The surface of the target, a GAF domain-containing protein from Hymenobacteraceae, sets a mixed chemical problem. Part of it is greasy, built from alanine, proline, valine, phenylalanine and methionine, with tyrosines that offer both an aromatic face and a polar group. Alongside lies an acidic stretch, which calls for positive charge or hydrogen bonds. A binder has to satisfy both without burying a polar group that finds no partner. The binder here is a nanobody. Every structure and every effect on binding described below was computed by a prediction model, not measured.

Target sequence: MGPKTDNLKMMRNEVSTSDDFSNELRDFKAALETSGVHGALRYLNKRTPHRYTGFYKYDGDTLRNLAIYDKYDPNVQKGEDAPMAATYCSLLQKQQALEIFDATEDVRVKGIVLTPVTSYCGVLVRDTNGFPFGSLCHFDMKRCQPRSTDFPLLQAAAEILYQHLHAV

Starting nanobody sequence: QVQLVESGGGLVQAGGSLRLSCAASGSIDDFGFQGWYRQAPGKERELVAAILLRDDKPYYADSVKGRFTISRDNAKNTVYLQMNSLKPEDTAVYYCAAILFFGIYSYWGQGTQVTVSS

Co-folded model of the target and the binder:
């Protein structure tokens, strides 16, 4: 029922967006508490069309995988380390967020970053002093539609995951 | 389908050298990088050195920089790891891998033992 649904959506947009973010963040925290980092990545991954969600640490010229969620093989929990130059995460070290809808057409990365990954949405993970620690990202071999990732949620998740990893 | 076969491991005294080889059967043209990982008993597997397959640019873990050199012979479809100034801490099983992207979708060799005695 298009018109009635559209009207209800418009009336609820601002309140629904605020309540939706708070509810999603609560549910993310619950997934983290119940199922660990992998379960938290699963929660984030269900909210994007990308196949993978990854949590990474910068270690010199190496990108260390801390955890991975694969939508098509959910039992995989850990990927391998990779050279920074083989990933779009290398570009995040100088910016807060990066969104690539189709790397074959994106002049920022075409012919510059050496990876077959076609779509990427990522945020920088910072330590408690505000310095770059790593990245939290969604990525795929397929292009994606613009605005397919909830960046406010991803940004908040990055901070929570850092705190979780370093909790006593 | 890709198969990787390592060779060149063995026992060597500290300060010595070894050269590992990784011959690939099949095409790796679509892969992002090929590299060497190592795993010591009781430790997680770690990246030691890698070569980006598009431009042959090498990368090294900090623990091996200046001592190890990775190189590629495209005609032989083979990647080499020259390991110099070996230390007992380099003792591990070394695995060759070809990695499609972001450390996932990989093919692995069976591993070759490197043992560095003091």
């Amino acid at each position: 029922m298009g018109p009635k649904t559209d009207n209800l959506k418009m009336m609820r947009n601002e309140v629904s967006t605020s309540d939706d973010f708070s509810n999603e963040l609560r549910d993310f925290k619950a997934a983290l508490e119940t199922s660990g980092v992998h379960g938290a990545l699963r929660y984030l991954n269900k909210r994007t069309p990308h196949r993978y969600t990854g949590f990474y640490k910068y270690d010199g010229d190496t990108l260390r995988n801390l955890a991975i969620y694969d939508k098509y093989d959910p039992n995989v929990q850990k990927g391998e380390d990779a050279p920074m130059a083989a990933t779009y995460c290398s570009l995040l070290q100088k910016q807060q967020a990066l969104e690539i809808f189709d790397a074959t057409e994106d002049v920022r990365v075409k012919g510059i970053v050496l990876t077959p990954v076609t779509s990427y949405c990522g945020v920088l993970v910072r330590d408690t002093n505000g310095f770059p620690f790593g990245s939290l990202c969604h990525f795929d071999m397929k292009r994606c539609q613009p605005r397919s990732t909830d960046f406010p949620l991803l940004q908040a998740a990055a901070e929570i995951l850092y705190q979780h990893l370093h909790a006593v | 389908q890709v198969q990787l076969v390592e060779s060149g491991g063995g026992l060597v005294q500290a300060g010595g050298s070894l050269r590992l080889s990784c011959a690939a059967s099949g095409s790796i043209d679509d892969f992002g990088f090929q590299g060497w990982y190592r795993q010591a008993p009781g430790k997680e597997r770690e990246l030691v050195a890698a070569i980006l397959l598009r431009d042959d640019k090498p990368y090294y873990a900090d623990s091996v920089k200046g001592r190890f050199t990775i190189s590629r012979d495209n005609a032989k479809n083979t990647v080499y790891l020259q390991m110099n100034s070996l230390k007992p801490e380099d003792t591990a099983v070394y695995y060759c891998a070809a990695i499609l992207f972001f450390g996932i979708y990989s093919y692995w060799g069976q591993g070759t033992q490197v043992t560095v005695s003091s």

Residues are numbered sequentially along each chain. In the starting model, the nanobody's R45 and K65 formed salt bridges with the target's E80 and D61. Its F33, L47 and L52 covered the target's A82 and P83 region, while CDR3 residues L100 to Y105 ran along Y52, Y56, P116, V117 and F139 of the target. Each step below made one swap in the baseline, the best design so far.

## Step 1: D30->N

Scoring of D30->N against the target placed it about level with the baseline, so the predicted gain or loss was negligible and the baseline stayed as it was. D30, in the nanobody's CDR1, only grazed the target's P116, and N30 made no lasting contact. The swap removed a negative charge at nearly constant size. With so little contact to alter, a small effect is unsurprising.

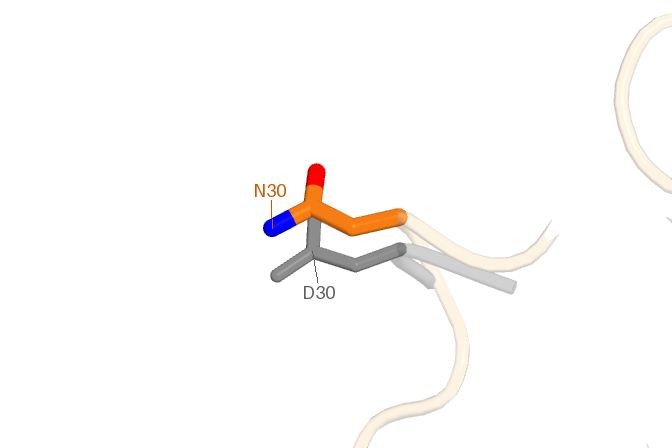
D30->N in CDR1, with the old side chain gray and the new one orange; target residues would be blue, but none lies close enough to be drawn. Throughout, dashed lines are the polar contacts of just the one model drawn; the text goes by what most predictions agree on, which may be fewer bonds.

## Step 2: G103->D

Incorporating G103->D was predicted to reduce affinity by a large margin, and the baseline was kept. G103 sits in CDR3, where its backbone hydrogen-bonded to the backbone of the target's E80. The model could not place the D103 variant with confidence, so its contacts are unknown. A likely reason is that a side chain was added where glycine has none, crowding a close backbone contact.

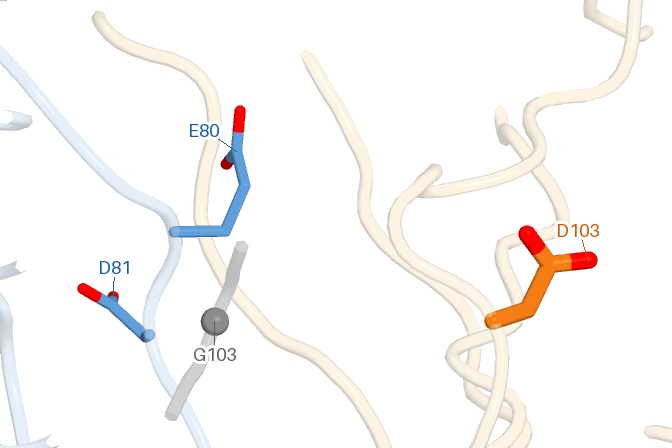
G103->D laid onto the baseline's pose, near E80 and D81 of the target.

## Step 3: L100->D

L100->D left the predicted hold of the nanobody on the target looser than the baseline's, and it was not carried forward. L100, in CDR3, rested against the target's P116, a contact between two nonpolar side chains. No reliable placement came out for D100. Aspartate is shorter and charged, so it was probably a poor replacement for leucine beside a proline.

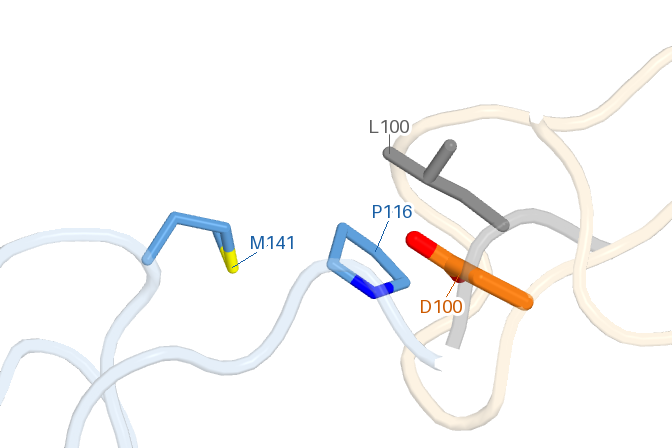
L100->D in CDR3, near P116 and M141 of the target.

## Step 4: L52->Y

L52->Y, within the binding region of the nanobody, was predicted to disfavor binding strongly, and the baseline was unchanged. L52, in CDR2, nestled against P83, A86 and L114 of the target, all nonpolar. The model gave no trustworthy pose for Y52. Tyrosine is larger than leucine and carries a hydroxyl group, so it may have been too bulky for this greasy spot.

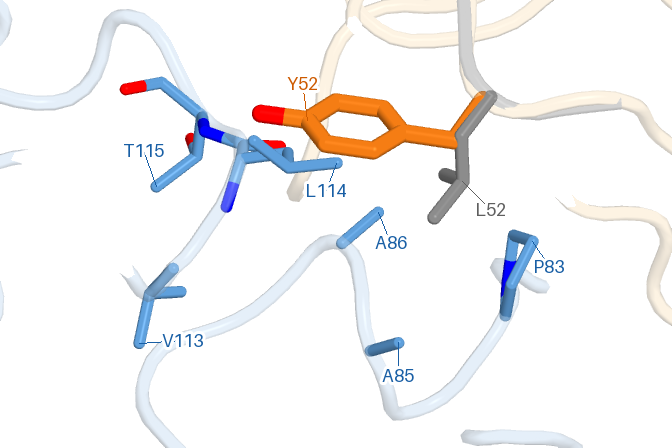
L52->Y laid onto the baseline's pose, near P83, A85, A86, V113, L114 and T115 of the target.

## Step 5: Y105->H

Scoring of Y105->H against the target placed it above the baseline, a plain predicted improvement, and H105 was carried forward. Y105, near the end of CDR3, had lain against the target's R51 and hydrogen-bonded to it. H105 turned to a different partner, the target's Y52, with both a hydrogen bond and side-chain packing. Histidine is smaller than tyrosine but still aromatic and polar, which probably let it make both kinds of contact with Y52.

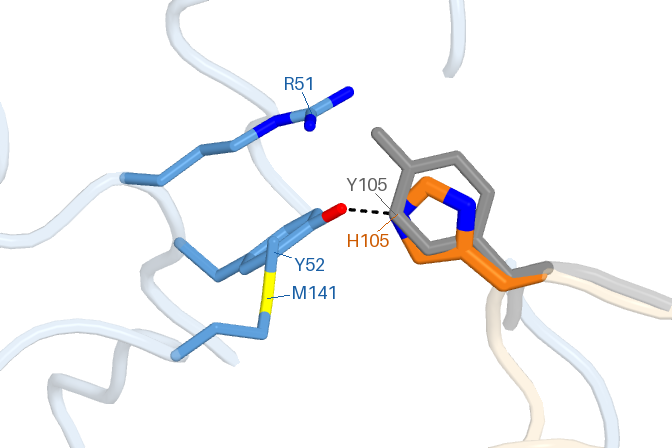
Y105->H in CDR3, near R51, Y52 and M141 of the target.

## Step 6: F102->M

Incorporating F102->M was predicted to boost affinity, again plainly, and M102 joined H105 in the baseline. F102 had filled a nonpolar area of the target formed by T87, Y88, Y120 and F139, while its backbone hydrogen-bonded to Y56. M102 kept that backbone bond and packed against Y56, T87 and F139. It touched fewer residues, so the contact list alone does not explain the gain; methionine's slimmer, more flexible side chain may have fitted better.

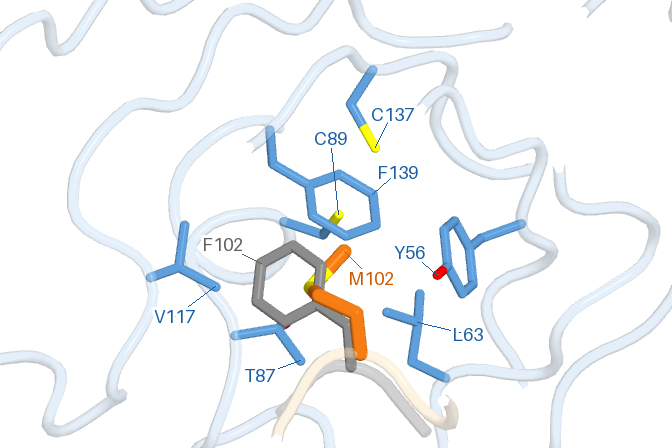
F102->M in CDR3, near Y56, L63, T87, C89, V117, C137 and F139 of the target.

## Step 7: L52->A

L52->A left the predicted hold of the nanobody on the target looser than the baseline's, and L52 was retained. In the current baseline, L52 covered P83, A85 and A86 of the target. A52 reached none of them steadily. Alanine is nonpolar like leucine but much smaller, so the loss probably reflects missing bulk, just as tyrosine at this position may have brought too much.

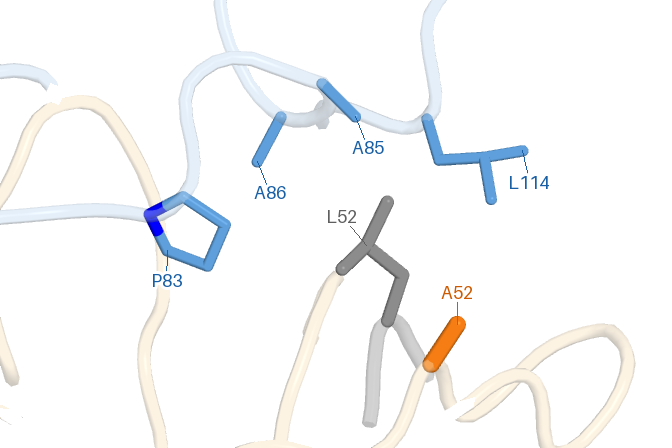
L52->A in CDR2, near P83, A85, A86 and L114 of the target.

## Step 8: H105->L

H105->L, within the binding region of the nanobody, was predicted to disfavor binding, and H105 stayed. L105 still packed against the target's Y52, but the hydrogen bond that H105 made to that residue was gone. Leucine has no polar group in its side chain, so nonpolar contact alone was apparently not enough here.

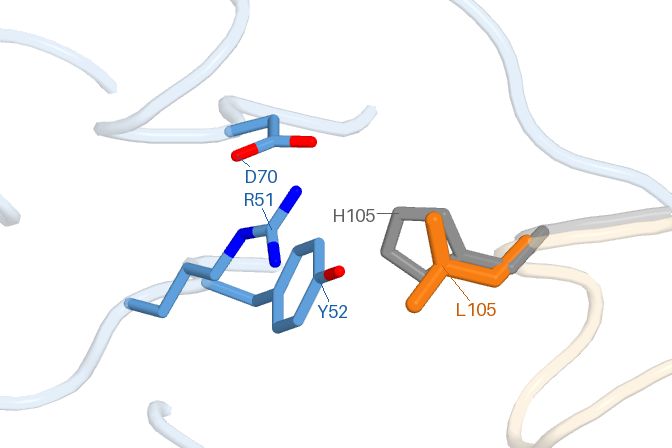
H105->L in CDR3, near R51, Y52 and D70 of the target.

## Step 9: G32->N

Scoring of G32->N against the target placed it above the baseline, a plain predicted gain, and N32 was carried forward with H105 and M102. G32, in CDR1, had only brushed the target's P116. The side chain of N32 hydrogen-bonded to the backbone of the target's A86 and L114, and also packed against P116. Asparagine's polar amide probably gave the nanobody a hold on exposed target backbone that glycine, without a side chain, could not offer.

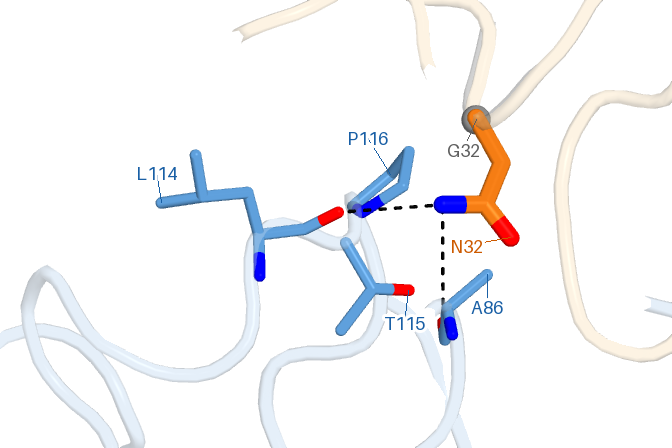
G32->N in CDR1, near A86, L114, T115 and P116 of the target.

## Step 10: D30->N

Incorporating D30->N, now tried in the improved baseline, was predicted to leave affinity about the same, and D30 was kept. Both D30 and N30 made only glancing contact with the target's P116. The neighboring N32 had not made this position matter: losing the charge still appeared to cost and gain little.

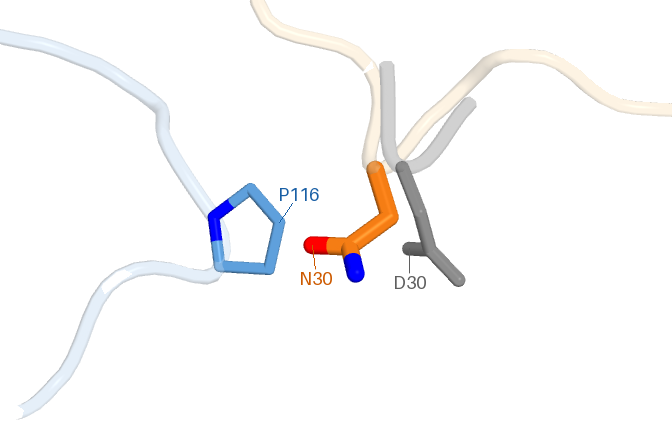
D30->N in the baseline carrying N32, near P116 of the target.

## Step 11: G103->K

G103->K left the predicted hold of the nanobody on the target far looser than the baseline's, and G103 was retained. K103 only skimmed the target's E80, and the backbone-to-backbone hydrogen bond was lost. So were M102's backbone bond to Y56, I104's packing on F139 and H105's hydrogen bond to Y52. Lysine's positive charge should suit the acidic E80, yet it did not rescue the design. With aspartate also strongly disfavored here, bulk is a more likely problem than the sign of the charge.

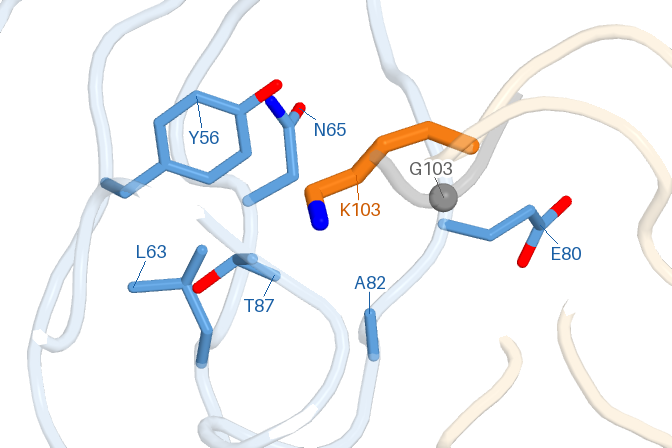
G103->K in CDR3, near Y56, L63, N65, E80, A82 and T87 of the target.

## Step 12: N32->P

N32->P, within the binding region of the nanobody, was predicted to disfavor binding strongly, and N32 stayed in the baseline. P32 packed against L114 and T115 of the target but gave up both hydrogen bonds to the backbone of A86 and L114. Nearby, the nanobody's Y59 lost its hydrogen bond to the target's T62, while R54 gained one to the backbone of G111. Proline's side chain cannot hydrogen-bond, which probably explains part of the drop.

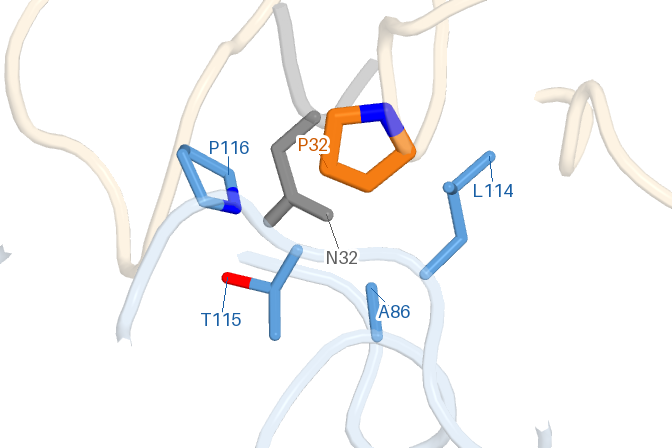
N32->P in CDR1, near A86, L114, T115 and P116 of the target.

## Step 13: N32->V

Scoring of N32->V against the target placed it below the baseline, so N32 was kept again. V32 held on to the packing against P116 but lost the hydrogen bonds to the backbone of A86 and L114. Y59 of the nanobody also lost its bond to the target's T62. Valine is nonpolar, and its contact with the proline apparently did not make up for the missing polar ones.

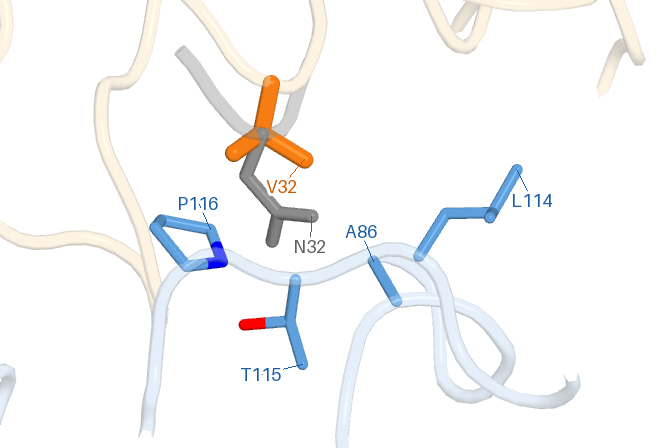
N32->V in CDR1, near A86, L114, T115 and P116 of the target.

## Step 14: L100->F

Incorporating L100->F was predicted to reduce affinity, and L100 stayed. In this baseline L100 lightly touched P116 and M141 of the target, whereas F100 packed more firmly on M141. The nanobody's E44 also gained a salt bridge with the target's R64, but N32 lost its hydrogen bond to the backbone of A86. The larger ring may have disturbed that neighboring contact, though the model does not prove the link.

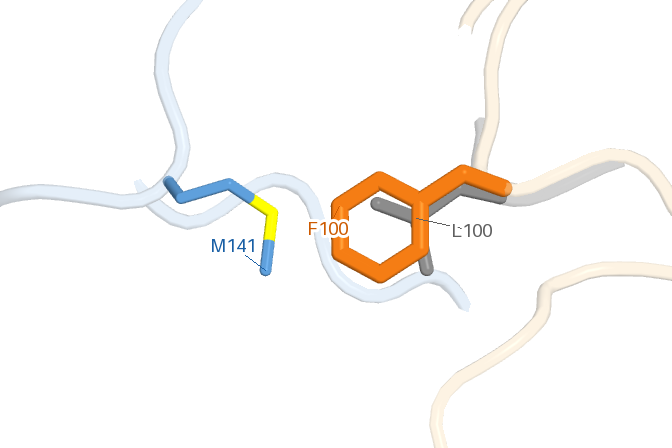
L100->F in CDR3, near M141 of the target.

## Step 15: H105->M

H105->M left the predicted hold of the nanobody on the target looser than the baseline's, and H105 was retained. M105 had only slight contact with the target's Y52 and no hydrogen bond to it. L100 regained its packing on P116, while N32 lost its own. Like leucine, methionine lacks histidine's ability to hydrogen-bond to Y52, the likeliest reason for the drop.

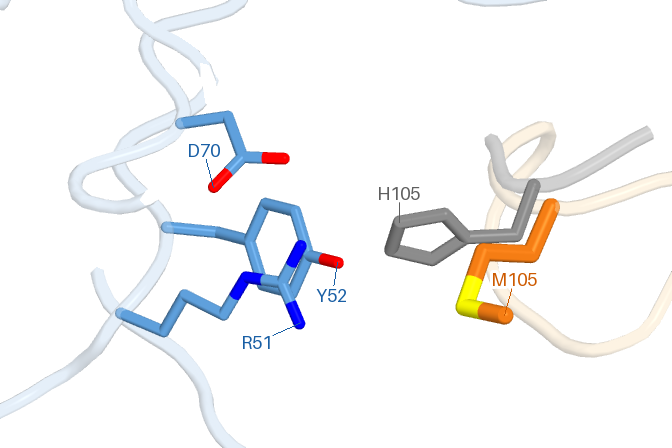
H105->M in CDR3, near R51, Y52 and D70 of the target.

The best design overall was the baseline carrying G32->N, F102->M and Y105->H, predicted to bind far better than the starting nanobody.

Final nanobody sequence: QVQLVESGGGLVQAGGSLRLSCAASGSIDDFNFQGWYRQAPGKERELVAAILLRDDKPYYADSVKGRFTISRDNAKNTVYLQMNSLKPEDTAVYYCAAILFMGIHSYWGQGTQVTVSS

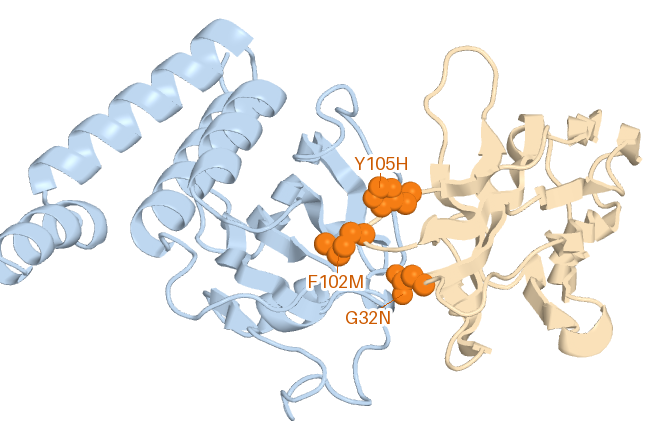
The whole final complex, with the target pale blue, the nanobody pale orange and the side chains that differ from the start shown as orange spheres.

## What this target wants from a binder

The predictions favor a nanobody that pairs nonpolar packing with a few well-placed hydrogen bonds. At position 32 they favor asparagine, whose side chain reaches the backbone of the target's A86 and L114; glycine, valine and proline all lacked those bonds and fared worse. At position 105 they favor histidine, which both packs on and hydrogen-bonds to Y52. Tyrosine, leucine and methionine did not match it.

Position 52 calls for a nonpolar side chain of middling size against P83, A85 and A86: alanine seemed too small and tyrosine too large. Position 102 favors methionine over phenylalanine beside Y56, T87 and F139, although the reason is less certain. Leucine is the best choice tested at position 100, where both a charged residue and a larger aromatic one lost ground.

Position 103 is best left as glycine, keeping its backbone bond to E80, since side chains of either charge were strongly disfavored. Position 30 tolerates aspartate or asparagine, and offers little leverage through that swap. The salt bridges from R45 to E80 and from K65 to D61 suit the target's acidic stretch and are sensible to keep, but no swap tested their importance.